# Fitting an antibody to ribosomal protein uL22

How can one binding site suit both oily and charged surfaces? The target, bacterial large ribosomal subunit protein uL22, presents strands bearing tryptophans and valines, bordered by arginines and acidic residues. A binder must cover the nonpolar groups while leaving each charge a partner or access to water.

Target sequence: MAFAVARARYLRIAPRKLRLVADLIRGKTVEEARTMLAYSLKRGAPLLSKVLESAVANAEYVATERNERIDSEEMLVTWITVDEGPTLRRFRPQPRGRATRIRKRSSHVELWLGEAVEAEEGAGVKATR

Starting antibody Fv: VH: EVQLQESGPSLVKPSQTLSLTCSVTGDTSKNVLESWIRKFPGNKLEYMGYIYDEEYIDYHPSLKSRISITRDTSKNQYYLQLNSVTTEDTATYYCARDFGLYWGQGTSVTVSS VL: DIVLTQSPATLSVTPGDSVSLSCRASQSVSNDLHWYQQKSHESPRLLIKYASKLLSGIPSRFSGSGSGTDFTLSINSVETEDFGMYFCQQQYTKPMTFGGGTKLEIK

Backbone model:
Amino acid sequence: MAFAVARARYLRIAPRKLRLVADLIRGKTVEEARTMLAYSLKRGAPLLSKVLESAVANAEYVATERNERIDSEEMLVTWITVDEGPTLRRFRPQPRGRATRIRKRSSHVELWLGEAVEAEEGAGVKATR
Amino acid sequence: EVQLQESGPSLVKPSQTLSLTCSVTGDTSKNVLESWIRKFPGNKLEYMGYIYDEEYIDYHPSLKSRISITRDTSKNQYYLQLNSVTTEDTATYYCARDFGLYWGQGTSVTVSS
Amino acid sequence: DIVLTQSPATLSVTPGDSVSLSCRASQSVSNDLHWYQQKSHESPRLLIKYASKLLSGIPSRFSGSGSGTDFTLSINSVETEDFGMYFCQQQYTKPMTFGGGTKLEIK
């Protein structure tokens, strides 16, 4: 079940770089994702950490609306997408009065949390003879 | 338990608008993702689009000009509208929840003169 | 659009055989590849998420593997209830797409 979503737009990071970090947490529990992001040295990690915590806060709000308790740490990052945002063009001063264009890429991210759905061993009854 | 049920016409003429309803029972939450997926003759599946709320709607690019997915949370219903249908829109239409965790039974729609 | 190519198109087996179904993506989808089963006159059923995570209630004879572009669904000792269509699906890049399917049929 899609339980909550959080979006962050105009993140100052190239989509390709942010996707590398997103790939680490896709399908992980919130607990696992928090750990992976906390120990990652990649520039996208603190950016995704903020989005993750926003999604967790949204999930806790939804649970309150339903008058339910949730274990937010066991929720899964069920879907995360990284889309290209606007590219800002900047100038870098150079000797002799010339300027070189540089590109500042940006990203939009959506992060979705849902309940865990995993196989449970021994749940079925088998006729063995 | 969450149950989804598709309803609507089984026959639509070319150039008309196909309108389908997904009725949900067993959960009244308005914070869920609902999708429409169709299966063509020959077993090809197409993800048509989804709605979470009015800010989070997405459509398959090939359908974007003629599709609308909406909801009425007071009735716990979700709607598919597909304009200007052709015989190539003949398919079984499914509503689904949570990225395909729950599916309706499907409804067969034929587009024919 | 990411194209998912499933092979073989049809796989004829006897109950008790072990089989592997292939799904190949036209570009990397990381682990964002999922497997569905659809039996005749039924709705699709999600079996595996994220290439290898078996859903609750799915028999342990099903397993998935792979990442990037090459993925495999394995069924250890096929049972009669397993015959039907199998689809892979990616949601790494919009639009989300399905493979063409593999029909698992009795020999």
């Amino acid at each position: 079940m899609a339980f909550a979503v959080a979006r962050a737009r105009y993140l100052r990071i190239a989509p390709r770089k942010l996707r590398l970090v997103a790939d680490l947490i896709r399908g992980k529990t919130v607990e696992e994702a928090r750990t992976m992001l906390a120990y990652s040295l990649k520039r996208g990690a603190p950016l995704l950490s903020k989005v993750l915590e926003s999604a967790v806060a949204n999930a806790e709000y939804v649970a309150t609306e339903r008058n339910e308790r949730i274990d937010s740490e066991e929720m899964l990052v069920t879907w995360i997408t990284v889309d290209e945002g606007p590219t800002l063009r900047r100038f870098r001063p150079q000797p002799r009065g010339r300027a070189t264009r540089i590109r500042k890429r940006s990203s939009h991210v959506e992060l979705w949390l849902g309940e865990a759905v995993e196989a449970e061993e021994g749940a079925g009854v088998k006729a063995t003879r | 338990e969450v149950q989804l049920q598709e309803s609507g016409p089984s026959l639509v003429k070319p150039s008309q608008t196909l309108s389908l309803t997904c009725s949900v029972t067993g959960d009244t939450s308005k914070n869920v993702l609902e999708s429409w997926i169709r299966k063509f003759p020959g077993n090809k599946l197409e993800y048509m689009g989804y709605i979470y709320d009015e800010e989070y709607i997405d459509y398959h690019p090939s359908l974007k000009s003629r599709i609308s997915i909406t909801r009425d949370t007071s009735k716990n219903q979700y709607y598919l509208q597909l304009n200007s249908v052709t015989t190539e829109d003949t398919a079984t239409y499914y509503c689904a929840r949570d990225f395909g965790l729950y599916w309706g039974q499907g409804t067969s729609v034929t587009v024919s003169s | 659009d990411i194209v998912l190519t499933q092979s073989p198109a049809t796989l004829s087996v006897t109950p008790g055989d072990s089989v592997s179904l292939s799904c190949r993506a036209s570009q990397s989808v990381s682990n964002d590849l999922h497997w569905y089963q659809q039996k005749s006159h039924e709705s699709p059923r999600l079996l595996i998420k994220y290439a290898s995570k078996l859903l609750s209630g799915i028999p342990s004879r099903f397993s998935g593997s792979g990442s990037g572009t090459d993925f495999t669904l394995s069924i250890n000792s096929v049972e009669t209830e397993d015959f039907g269509m199998y689809f892979c699906q990616q949601q790494y890049t919009k639009p989300m797409t399905f493979g063409g399917g593999t029909k698992l049929e009795i020999k």

HC and LC mark the binder's heavy and light chains, each numbered sequentially. All structures and changes in binding here are computational predictions, with no laboratory measurement behind them. Each candidate is built from, and compared with, the best design so far, called the parent.

## The tryptophan patch and the charged rim

HC L33, in CDR-H1, rests against target W112. What does HC L33V do?

Result: Predicted affinity is essentially unchanged, and the parent stays. Valine still meets target W112 and also touches F3, so a smaller nonpolar side chain appears sufficient.

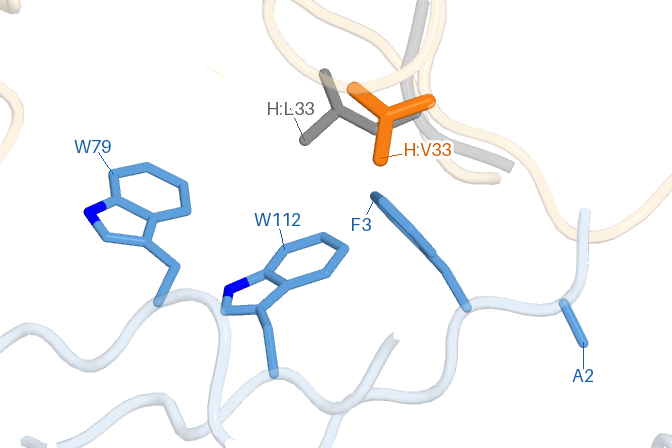
HC L33V near target F3, W79 and W112, with the old side chain gray, the new one orange and target residues blue. Dashes in these pictures mark polar contacts in a single prediction; some don't hold up in repeat predictions, and the text doesn't count them.

LC D32, in CDR-L1, forms a salt bridge with target R26. How does LC D32N fare?

Result: It scores far below the parent, and no reliable bound structure emerges. Asparagine is about the size of aspartate but neutral, which points to the charge pairing as important.

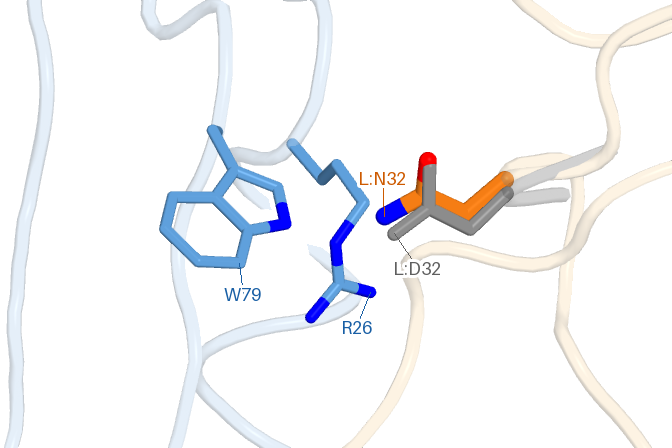
LC D32N with target R26 and W79.

## CDR-H2 and CDR-L2

HC Y50 contacts target W79 and W112, while HC Y56 lies against target V5, R7, E110 and W112. What follows from HC Y50W + HC Y56W?

Result: Predicted affinity falls, and the parent is kept. Both tryptophans touch the same residues as the tyrosines, so the contacts do not explain the loss. Neither edit can be blamed individually.

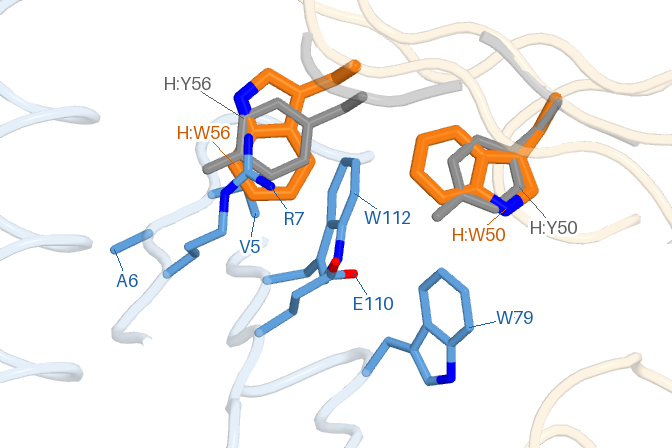
HC Y50W + HC Y56W with target V5, R7, W79, E110 and W112.

LC L55 and LC S56, in CDR-L2, only graze the target's tail around V117 to A119. With HC Y56 still on the strands, what is expected of HC Y56E + LC L55I + LC S56H?

Result: The candidate is strongly disfavored by the calculation, and its placement is uncertain. Replacing a well-packed ring with a negative charge near target E110 is the likeliest cause, though the edits are not separated.

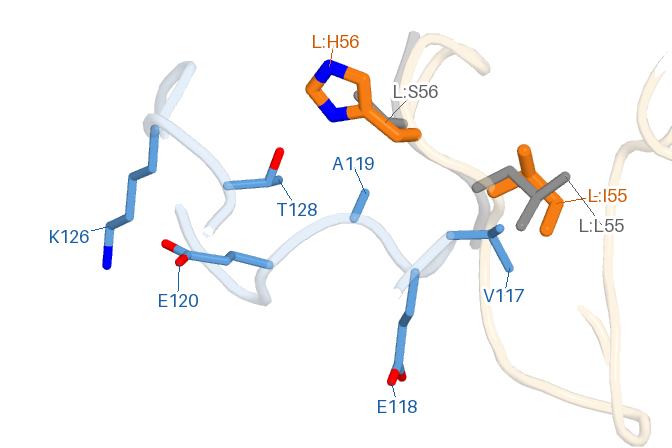
LC L55I + LC S56H beside target V117, E118, A119 and E120.

LC Y50, also in CDR-L2, touches target R26, G27 and T78 and hydrogen bonds to the T78 backbone. How does LC Y50M compare?

Result: Predicted affinity rises, and this becomes the parent. Methionine keeps only the target R26 contact. LC K53 also loses its hydrogen bond to the target G27 backbone, and HC Y56 leaves target E110. A flexible side chain may fit better beside the arginine, but these losses offer no explanation for the gain.

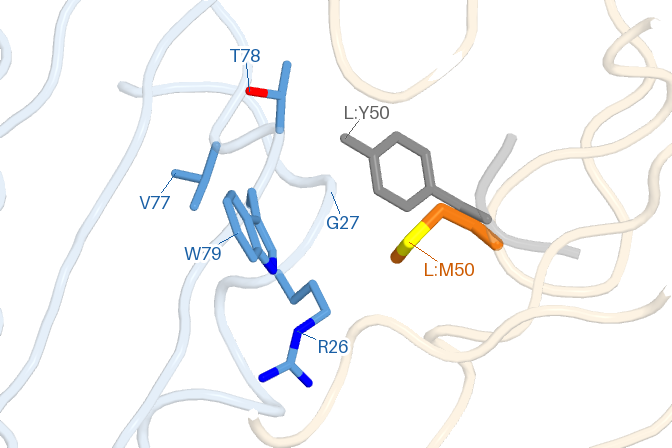
LC Y50M with target R26, G27, T78 and W79.

## CDR-H1 and the edges of the site

In this parent, HC L33 touches both target W79 and W112. What happens with HC L33D?

Result: Predicted affinity drops sharply, with no dependable binding arrangement, and the edit is discarded. Since valine is tolerated, the probable cost is stripping water from a carboxylate to place it against two tryptophans.

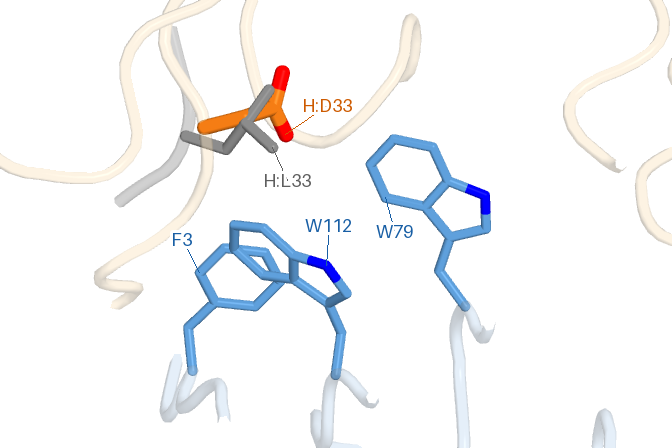
HC L33D, overlaid on the parent's pose, with target F3, W79 and W112.

HC E55 in CDR-H2 brushes target R7, HC L101 in CDR-H3 contacts target A119, and LC S56 skims target A119 and E120. What does HC E55D + HC L101I + LC S56K do?

Result: It scores about level with the parent, which stays. HC D55 makes a backbone hydrogen bond to target R7, HC I101 meets target V117, and LC K56 hardly engages the tail. These edge positions seem permissive, although opposing effects could cancel.

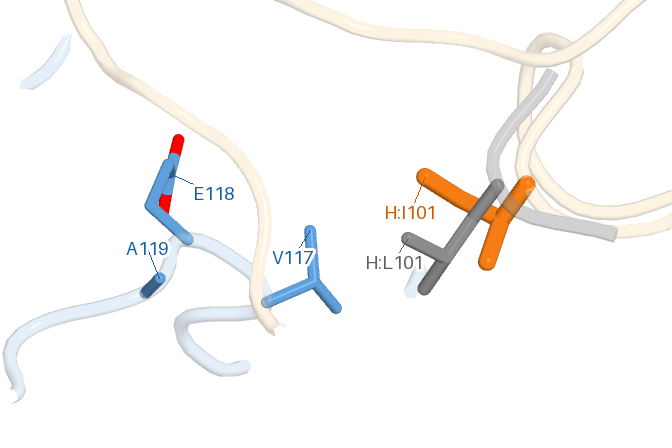
HC L101I with target V117, E118 and A119.

HC N31 touches V62 on a target helix, and HC L33 still lies against target W79 and W112. How does HC N31Y + HC L33M fare?

Result: Predicted affinity increases, and both edits are carried forward. Tyrosine spans target V62 and R66, while methionine keeps both tryptophan contacts. The ring may cover more of the helix and the methionine may adapt better to the patch, but their contributions cannot be separated.

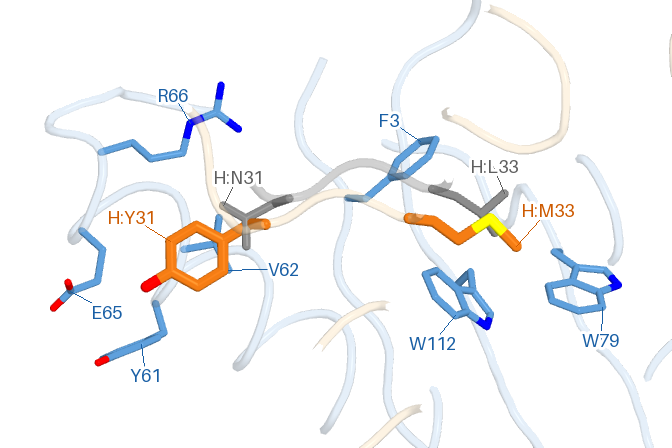
HC N31Y + HC L33M with target V62, R66, W79 and W112.

## Tyrosines and rim positions in both chains

HC Y31 contacts target V62 and R66, and HC Y56 contacts target V5 and R7. LC Y92, in CDR-L3, lies against target R19, D23 and R26 and hydrogen bonds to D23. What of HC Y31L + HC Y56I + LC Y92E?

Result: The candidate scores far below the parent and cannot be positioned with confidence. Three broad rings disappear together, and the glutamate could repel target D23. Any of these changes might be responsible.

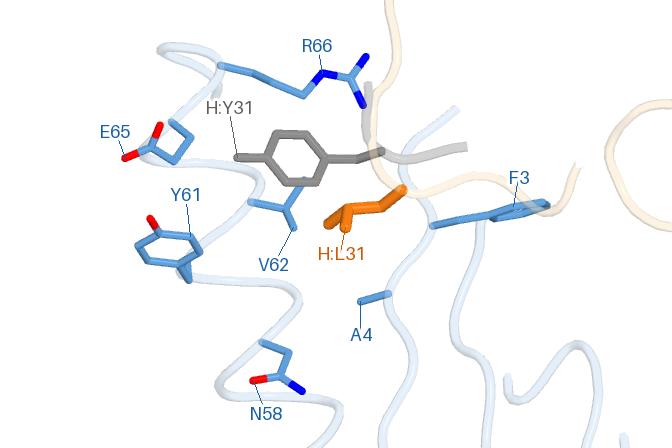
HC Y31L, overlaid on the parent's pose, with target Y61, V62, E65 and R66.

LC S30, in CDR-L1, lightly touches target D23 and R26, while framework residue LC K49 makes no consistent contact. What is the effect of LC S30D + LC K49M?

Result: Predicted affinity is much lower, so neither edit is kept. The aspartate forms a salt bridge with target R26 but also presses against the like-charged D23. LC K94 gains contact with target D83, and LC M49 just reaches target V117. Repulsion may outweigh the new bridge, though the framework edit could also contribute.

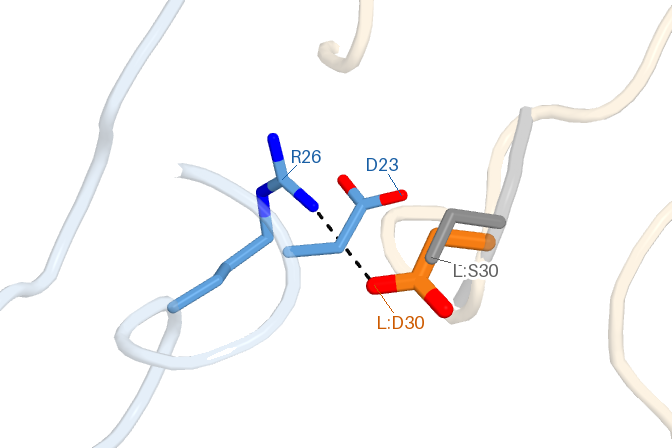
LC S30D with target D23 and R26.

HC Y52, in CDR-H2, contacts target F3, V5 and W112 and hydrogen bonds to the F3 backbone. LC S56 grazes target E118 and A127. How does HC Y52I + LC S56L compare?

Result: The calculation strongly disfavors it, and the parent stands. Isoleucine retains only target W112, and leucine remains peripheral. HC Y31 loses target R66 and HC Y50 loses target W112, while HC K30 gains target V62 and HC Y31 gains target A4 and V5. Losing the tyrosine's reach and hydroxyl probably unsettles the heavy chain's fit, although that edit is not tested alone.

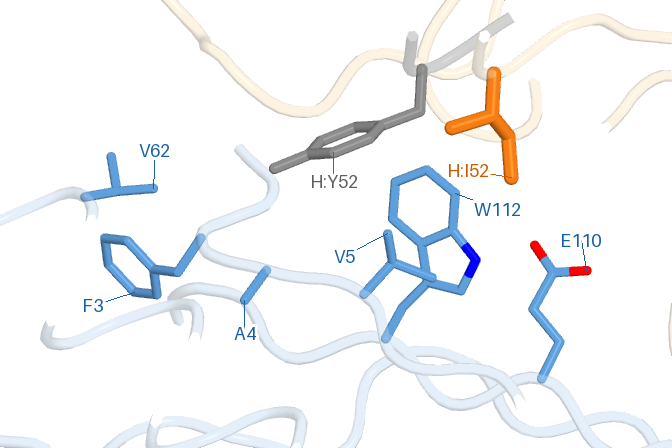
HC Y52I with target F3, V5 and W112.

## The target's termini and the charged rim

HC S29, in CDR-H1, brushes target R66, and LC S56 again grazes the tail. LC Q91, in CDR-L3, touches target W79 and hydrogen bonds to it through its own backbone. What follows from HC S29N + LC S56R + LC Q91L?

Result: This candidate scores above the parent and replaces it. HC N29 hydrogen bonds to the target M1 backbone and touches A2. LC L91 preserves the backbone bond, and LC R56 only skims target A119. Elsewhere, HC Y31 reaches target A2, LC M50 reaches target G27, and HC Y56 bonds to the target R7 backbone. A better hold on the N-terminus is plausible, but no single edit can take the credit.

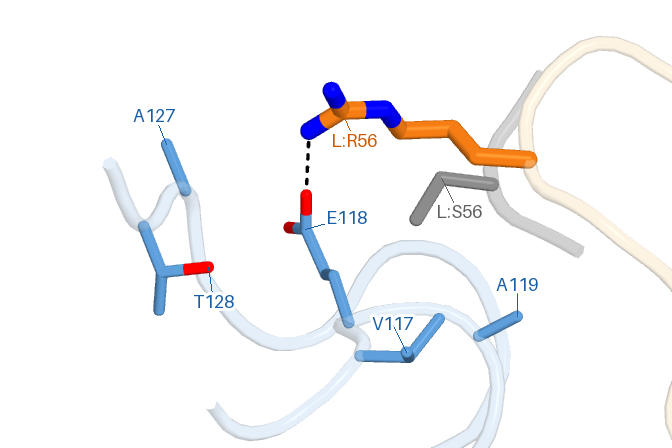
LC S56R beside target V117, E118, A119 and A127.

HC D98, in CDR-H3, lies against target F3. What does HC D98N do?

Result: Predicted affinity holds steady, and the parent is retained. Asparagine keeps the contact, and LC L54 gains a backbone hydrogen bond with target G122. Unlike LC D32, this aspartate has no salt bridge to the target, which may be why its charge is dispensable.

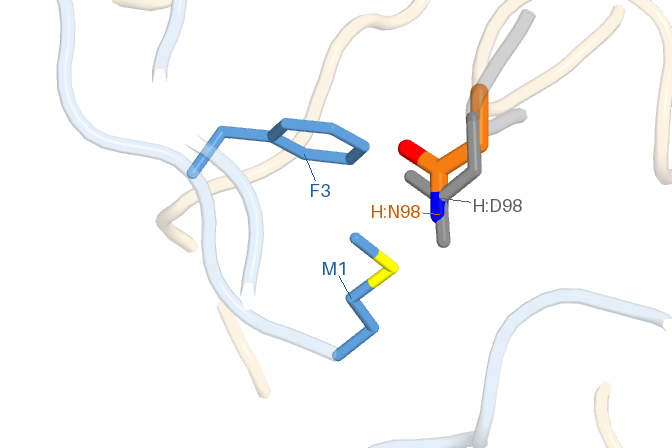
HC D98N with target M1 and F3.

LC S30 still makes only glancing contact with target D23 and R26. How does LC S30F fare?

Result: It scores about the same as the parent and is not adopted. Phenylalanine rests against target D23 and LC K94 gains target T81, while HC Y56 loses its bond to the target R7 backbone. There appears to be room for neutral bulk, without clear benefit.

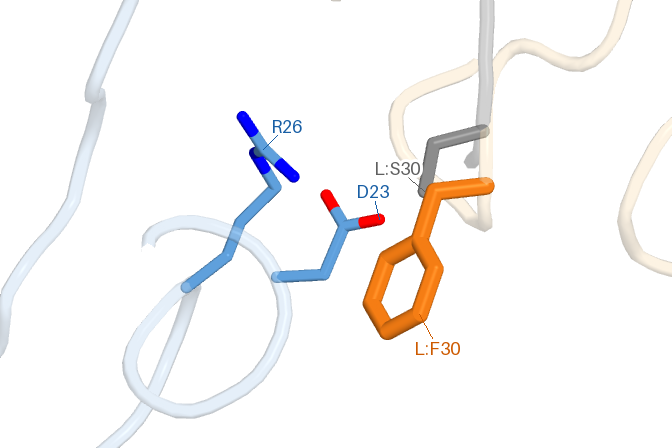
LC S30F with target D23 and R26.

## What this target wants

The best design carries HC S29N + HC N31Y + HC L33M + LC Y50M + LC S56R + LC Q91L, and its predicted affinity is far higher than that of the starting Fv.

Final sequence: VH: EVQLQESGPSLVKPSQTLSLTCSVTGDTNKYVMESWIRKFPGNKLEYMGYIYDEEYIDYHPSLKSRISITRDTSKNQYYLQLNSVTTEDTATYYCARDFGLYWGQGTSVTVSS VL: DIVLTQSPATLSVTPGDSVSLSCRASQSVSNDLHWYQQKSHESPRLLIKMASKLLRGIPSRFSGSGSGTDFTLSINSVETEDFGMYFCQQLYTKPMTFGGGTKLEIK

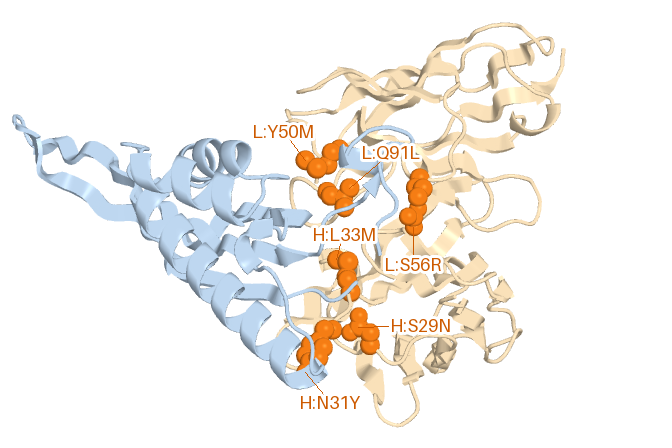
The final complex, with the target pale blue, the binder pale orange and side chains that differ from the start as orange spheres.

The predictions favor a nonpolar cover for target W79 and W112, supplied by HC M33, HC Y50, HC F99 and, at W79, LC M96. They favor keeping tyrosines at HC 31 against the helix and at HC 52 and HC 56 along the first strand, combining broad contact with backbone hydrogen bonds. HC N29 adds a polar link to the N-terminus. These preferences rest on grouped edits and modelled contacts.

Around target R26, the evidence is more direct: single edits favor a negative charge at LC 32 and methionine over tyrosine at LC 50. LC Y92 supplies a neutral hydrogen-bond partner for target D23.

The calculations argue against a carboxylate at HC 33 and against neutralizing LC D32. Less certainly, they discourage acids beside target D23 or E110, aliphatic replacements for the interface tyrosines, and enlarging HC Y50 and HC Y56 together. Extra contacts alone are a poor guide to predicted affinity.